# A minibinder for the BEACH domain of lvsD

The target is the BEACH domain of lvsD, a protein from Dictyostelium discoideum. Its site spans several helices and loops, mixing nonpolar and aromatic surface with charged side chains and a run of serines.

Target sequence: TPQQVVIKYLNPTARWKRREISNFEYLMTLNTIAGRTYNDLNQYPVFPWIIGDNSSNTLNINDQSIYRDLSKPIGALNPTRLELFMERWTQCPAEIPAFMYGTHYSSSGSVMFFLMRCEPFTSHFIKLQSGHFDHADRMFDSIIDCWRNCLNSSSDVKELTPEFFYLPEFLINRNRVEFGVKQNGKALDNVSLPPWAQQSPYHFIMLNRMALESEYVSMNLHHWIDLIFGYKQRGKEAVKANNVFYHLTYEGSVDIGAMNDPILREATRVQINNFGVTPSQLFPNQPHPQR

Starting binder, 88 residues: MSIKEKAILLLELAAVAIVDSDADDDDADEIFQALENEAEELLKKAKKKGDDEDVEELKKLIKSVRKFYAKQKKLEKKLKKKIKKEEE

Computed backbone of the complex, before any changes:
Amino acid sequence: TPQQVVIKYLNPTARWKRREISNFEYLMTLNTIAGRTYNDLNQYPVFPWIIGDNSSNTLNINDQSIYRDLSKPIGALNPTRLELFMERWTQCPAEIPAFMYGTHYSSSGSVMFFLMRCEPFTSHFIKLQSGHFDHADRMFDSIIDCWRNCLNSSSDVKELTPEFFYLPEFLINRNRVEFGVKQNGKALDNVSLPPWAQQSPYHFIMLNRMALESEYVSMNLHHWIDLIFGYKQRGKEAVKANNVFYHLTYEGSVDIGAMNDPILREATRVQINNFGVTPSQLFPNQPHPQR
Amino acid sequence: MSIKEKAILLLELAAVAIVDSDADDDDADEIFQALENEAEELLKKAKKKGDDEDVEELKKLIKSVRKFYAKQKKLEKKLKKKIKKEEE
Repeated sequence: TPQQVVIKYLNPTARWKRREISNFEYLMTLNTIAGRTYNDLNQYPVFPWIIGDNSSNTLNINDQSIYRDLSKPIGALNPTRLELFMERWTQCPAEIPAFMYGTHYSSSGSVMFFLMRCEPFTSHFIKLQSGHFDHADRMFDSIIDCWRNCLNSSSDVKELTPEFFYLPEFLINRNRVEFGVKQNGKALDNVSLPPWAQQSPYHFIMLNRMALESEYVSMNLHHWIDLIFGYKQRGKEAVKANNVFYHLTYEGSVDIGAMNDPILREATRVQINNFGVTPSQLFPNQPHPQR
Repeated sequence: MSIKEKAILLLELAAVAIVDSDADDDDADEIFQALENEAEELLKKAKKKGDDEDVEELKKLIKSVRKFYAKQKKLEKKLKKKIKKEEE
């Protein structure tokens, strides 16, 4: 494919292995080659959760226990939730291709969810909600809550956007937008951060970036690359890795105009916009090399 | 697309919509019902055309997706209980 030709010509993997480019730069390069772009919310660059400890008062970058297991998709991190997804797999109707996850790890919804405090995403987010915020309790307000949902929710398998590693401003309500009030009386404002970030978005970003560039991540990032861009993205290897999505993106494959029911029509439009698109499979045949 | 192909797609969307939502999300129930209703309309069209094999296949698929819906709602509730207990 064109992507495979570009990878062979530029050889970014060799540069990454020689430590000539950072993990951040390598992931951005892979995203770009795989068709991900800041200009398309359905194809936005995807980055991994790195820090799996969002409760501790301090964070030791050299302690392996702070890191998300990069060898597992988000849906497989919590064994209790994985049981649900495995049962779903066995229960899918025979006529429908079996899947574990209905949503993708990156979609227009997830991007606008994370970036709701930054223009132009604030305006896009408001437009998608038809000018109304339905429920403040469902909006991005807390790193701890977001991580808990990614471990425990029956549907949430979101990965991250690159902004988590370089842009503290996305965590701050700098434009003083009125996003609403949660049921507990808390007005939505700045994102609540883990204790180890010491209430500083800049410290949060610094620690996330340090973790991304750590030796632990350098030695393990190839596992995540296998899931997102590599041989575990689809097929038998994805099944073995508990990494099976319903990857049909179908804008244009459903005639929305032919639907009679206005509720059905709107629901279908929302579902199409919420499905992500799997990045192009860059490394289909073999395990990605370790750094 | 044929009537059968449209119905299969709608029922696939229904199955994904259920797993894409929270267990307590009434909007997901409305989405599922709307997609199921549209599939039933396509079943009526297949009956009107006399496509007996397609009618039988669509009936089985609608029933299967309805069963899948009920099972997923039960699994989601069970997960919520387990997670809440573990956090206590």

The binder initially meets the site through helix 1, the loop after it, and helix 3. All structures and binding outcomes here are computed rather than measured. Each candidate is made from the baseline, the best design so far, and compared with it. Mutations always refer to the binder.

## 1. L10M/D22E

L10M/D22E makes no appreciable difference to predicted binding. Position 10, in helix 1, has no persistent target contact with either side chain. In the binder's loop, D22 forms a salt bridge with target R138, whereas the longer E22 rests against target S153. That salt bridge therefore seems dispensable here. Neither mutation is kept.

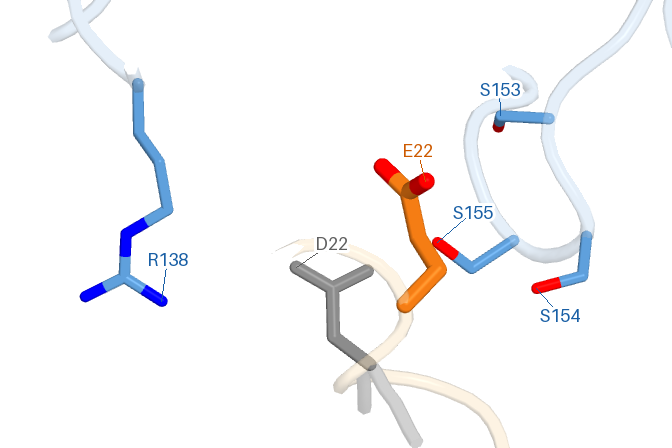
D22E, with the old side chain in gray, the new in orange, and target R138, S153, S154 and S155 in blue. Each close-up shows one of several predicted models, with close polar atoms joined by dashes; some don't hold up in repeat predictions, and the text doesn't count them.

## 2. L35F/S64T

Carrying L35F/S64T, the binder is expected to bind about as well as the baseline. Position 35, in helix 2, stays out of the interface. In helix 3, T64 touches target P93 just as serine does, so its extra methyl group finds no new partner. Binder F68 and Q72 stop packing against target R88. The baseline stands.

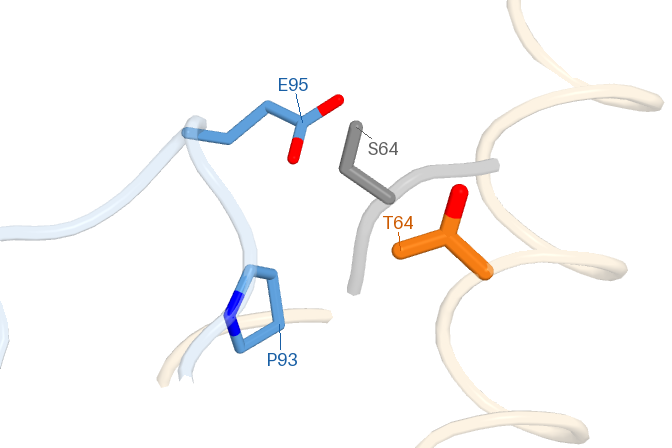
S64T beside target P93 and E95.

## 3. E12D/D20N/F68Q

Modelling estimates that E12D/D20N/F68Q diminishes binding. In helix 1, the shorter D12 loses target I96, hydrogen-bonds to target Y246 through its backbone, and adds a bond to target H247. In the loop, N20 only grazes target T103, which D20 lies against. In helix 3, F68 covers target R88, Q91, C92 and P93, but Q68 retains only P93. Lost packing plausibly explains the decline, though no single mutation can be blamed. All three are discarded.

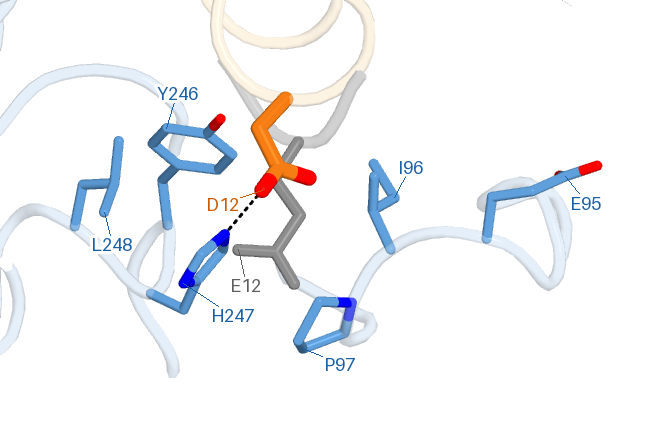
E12D among target residues including I96, Y246 and H247.

## 4. V16I/A34S/L61Y

Predicted affinity after V16I/A34S/L61Y is essentially unchanged. In helix 1, I16 trades target G102 for F99 while staying against target Y246 and F275. Position 34, in helix 2, remains off the interface. In helix 3, Y61 keeps leucine's contact with target E95 and also reaches target I96. The added bulk brings no evident net benefit, and the mutations are dropped.

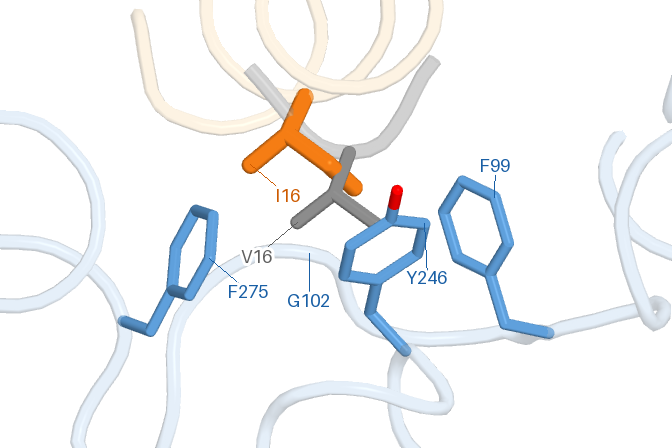
V16I with target F99, G102, Y246 and F275.

## 5. V19A/E76Q

Against the baseline, V19A/E76Q is predicted to win on binding. At the end of helix 1, A19 preserves valine's packing against target R88 and F99, and its backbone now hydrogen-bonds to R88. In helix 3, Q76 merely brushes target S154, where E76 sits more closely. The binder's loop also gains contacts: D20 meets target G102, and D22 hydrogen-bonds to the side chain and backbone of target S154.

A smaller residue at 19 may let the loop settle closer, or removing the charge at 76 may ease the approach of acidic D22. Both mutations enter the baseline.

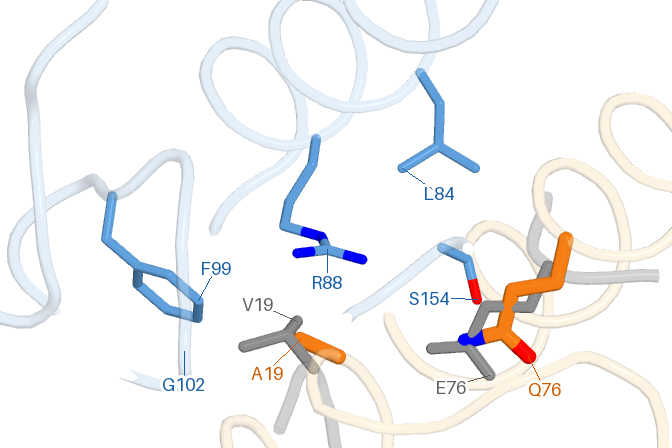
V19A and E76Q with target L84, R88, F99, G102 and S154.

## 6. L13I/D20N

Computed binding for L13I/D20N is about the same as the baseline's. In helix 1, L13 touches target Q271 and F275, while I13 reaches only Q271. In the loop, N20 lies against target G102 and T103 as aspartate does, suggesting that this contact needs no negative charge. Neither mutation is retained.

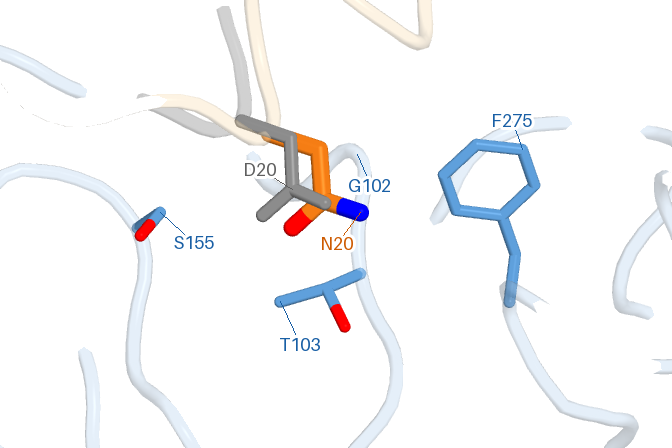
D20N near target G102, T103, S155 and F275.

## 7. L35F/L75A

L35F/L75A leaves modelled binding much as it was. Position 35 again has no lasting target contact. In helix 3, trimming L75 to alanine nearly removes its packing against target L84 and E87, and binder D22 loses its hydrogen bonds to target S154. The contacts do not explain why these losses cost so little. The baseline stays.

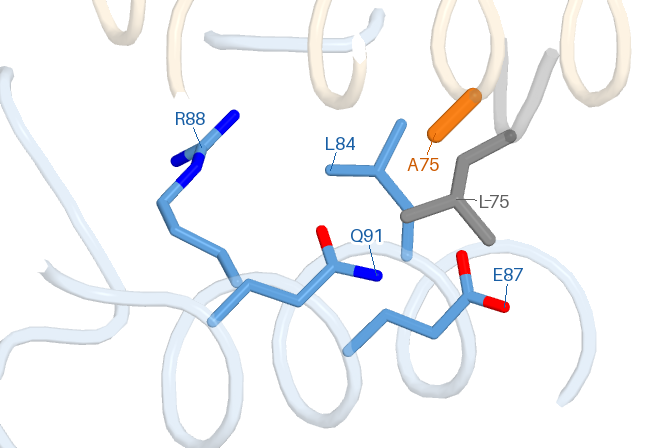
L75A with target L84, E87, R88 and Q91.

## 8. F68W

Carrying F68W, the binder is roughly unchanged in predicted binding. Tryptophan keeps phenylalanine's contacts, extends to target F99, and hydrogen-bonds to the backbone of target Q91. However, binder A19 loses its backbone bond to target R88, and binder D20 exchanges target G102 for F275. Gains and losses may cancel. F68 is retained.

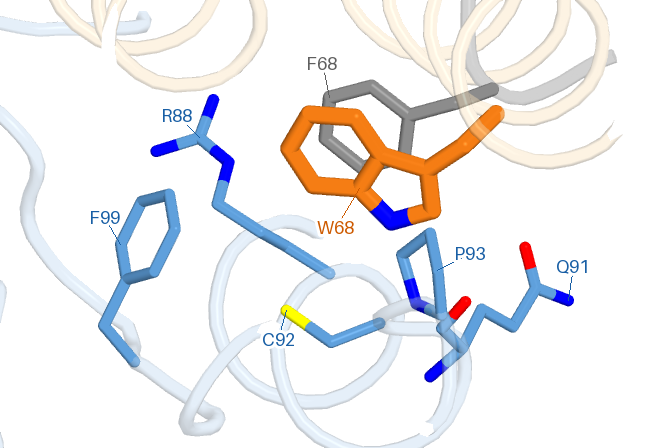
F68W with target R88, Q91, C92, P93 and F99.

## 9. I8K/D22E/S64K

Modelling estimates that I8K/D22E/S64K boosts binding. Position 8, in helix 1, has no consistent contact before or after. Whereas D22 bonds only to target S154, E22 hydrogen-bonds to target S153, S154 and S155, including the backbone of the latter two. Serine hydroxyls and backbone amides are natural donors for a carboxylate. K64 stays against target P93 and adds a salt bridge to target E95.

D22E forms no such network in candidate 1, so its effect probably depends on the surrounding sequence. The individual contributions are not separated here, and all three mutations join the baseline.

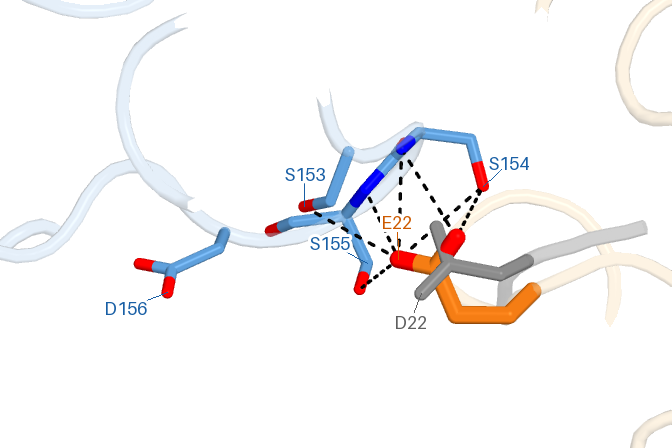
D22E beside target S153, S154, S155 and D156.

## 10. E22F

Predicted affinity after E22F is reduced. The phenyl ring cannot replace glutamate's hydrogen bonds and only skims target S154 and S155. Binder D20 also loses a bond to the backbone of target T103. This single mutation supports the inference that the serine loop favors a polar partner. E22 stays.

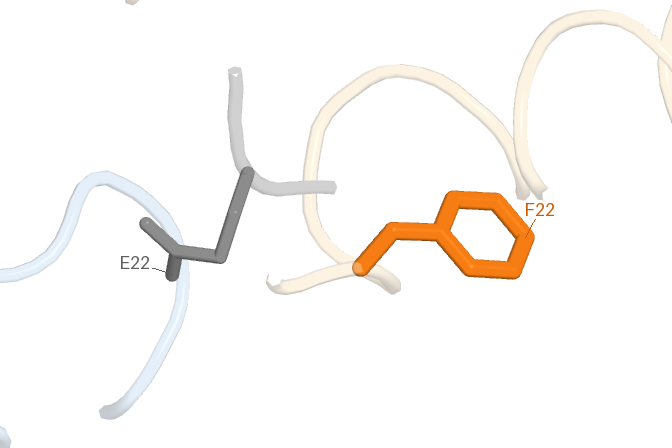
E22F, with the old binder laid onto the new pose and no target residue close enough to draw.

## 11. A19L/I83H

Against the baseline, A19L/I83H is predicted to lose on binding by a wide margin. In helix 3, H83 touches target N152 as isoleucine does. L19 adds target G102 to its neighbors but gives up the backbone bond to target R88. Nearby, binder D20 loses its packing against G102 and its bond to target T103, while binder E22 no longer packs against target S154.

Leucine may crowd the binder's loop out of place, consistent with the gain when alanine replaces valine, although neither comparison isolates position 19. Both mutations are discarded.

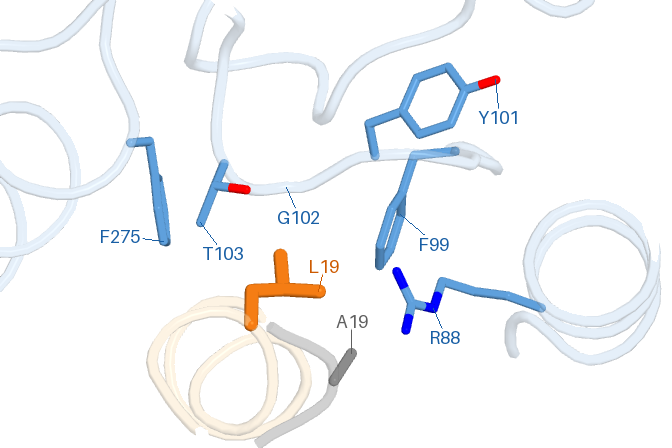
A19L, with the old binder laid onto the new pose, among target residues including R88, F99, G102 and T103.

## 12. K64F

Weaker binding is computed for K64F. Phenylalanine still touches target P93, but the salt bridge to target E95 disappears, as does the bond from binder D20 to target T103. Serine, threonine, lysine and phenylalanine all reach P93, so charge is probably what distinguishes lysine. K64 remains.

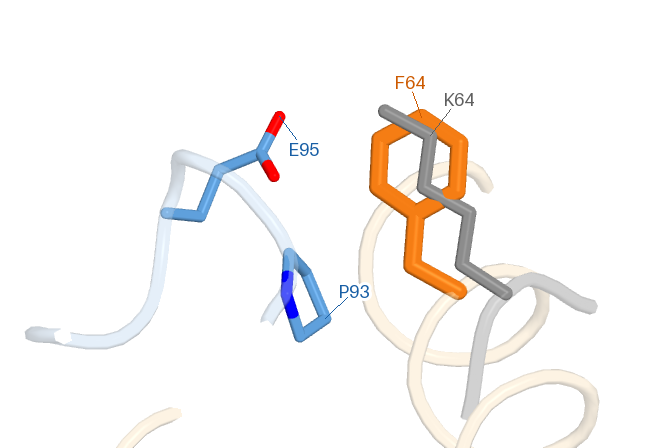
K64F beside target P93 and E95.

## 13. I18V/L43K

I18V/L43K makes expected binding no different. Neither position 18 in helix 1 nor position 43 in helix 2 engages the target, before or after. The bond from binder D20 to target T103 vanishes here too, suggesting that its loss alone does not explain the preceding declines. The baseline holds.

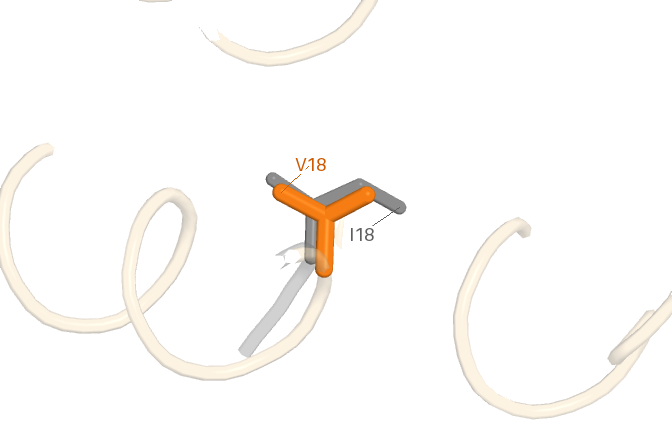
I18V, with no target residue near enough to show.

## 14. A15M

Carrying A15M, the binder improves on the baseline in predicted binding. In helix 1, A15 scarcely reaches target I96 and F99. Methionine packs against both and against target C92 and P93, apparently filling nonpolar space with its long, flexible side chain. Binder L61 gains contact with P93 and I96, while binder F68 releases P93 and binder Q72 loses its bond to target Q91. A15M is kept.

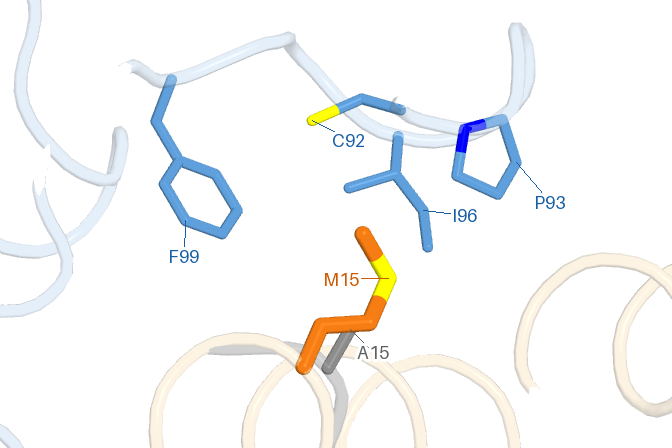
A15M with target C92, P93, I96 and F99.

## What the target asks of a binder

The best design is candidate 14, which carries I8K/A15M/V19A/D22E/S64K/E76Q. It is predicted to bind far better than the starting design, with a confidently modelled interface.

Final sequence: MSIKEKAKLLLELAMVAIADSEADDDDADEIFQALENEAEELLKKAKKKGDDEDVEELKKLIKKVRKFYAKQKKLQKKLKKKIKKEEE

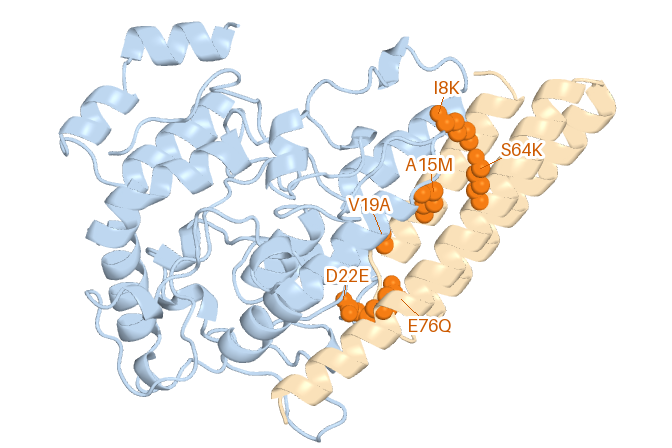
The final complex, with the target pale blue, the binder pale orange, and side chains that differ from the start as orange spheres.

The predictions favor a nonpolar face on binder helix 1, with methionine at 15 against target C92, P93, I96 and F99, and a branched residue at 16 against target F99, Y246 and F275. Position 19 appears best kept small. Around this core, they favor glutamate at 22 for the target's serine loop and lysine at 64 for target E95.

Binder E12 bonds to target Y246 and H247, and either phenylalanine or tryptophan at 68 covers target R88 and Q91. Binder L75 and L79 extend the interface over target L84, though alanine is tolerated at 75. Binder K8 and Q76 touch the target in the final model, but their separate value is unknown.

The predictions argue against phenylalanine at 22 or 64. Less certainly, because the mutations come in combination, they disfavor bulk at 19 and shortening E12 while removing the ring at 68.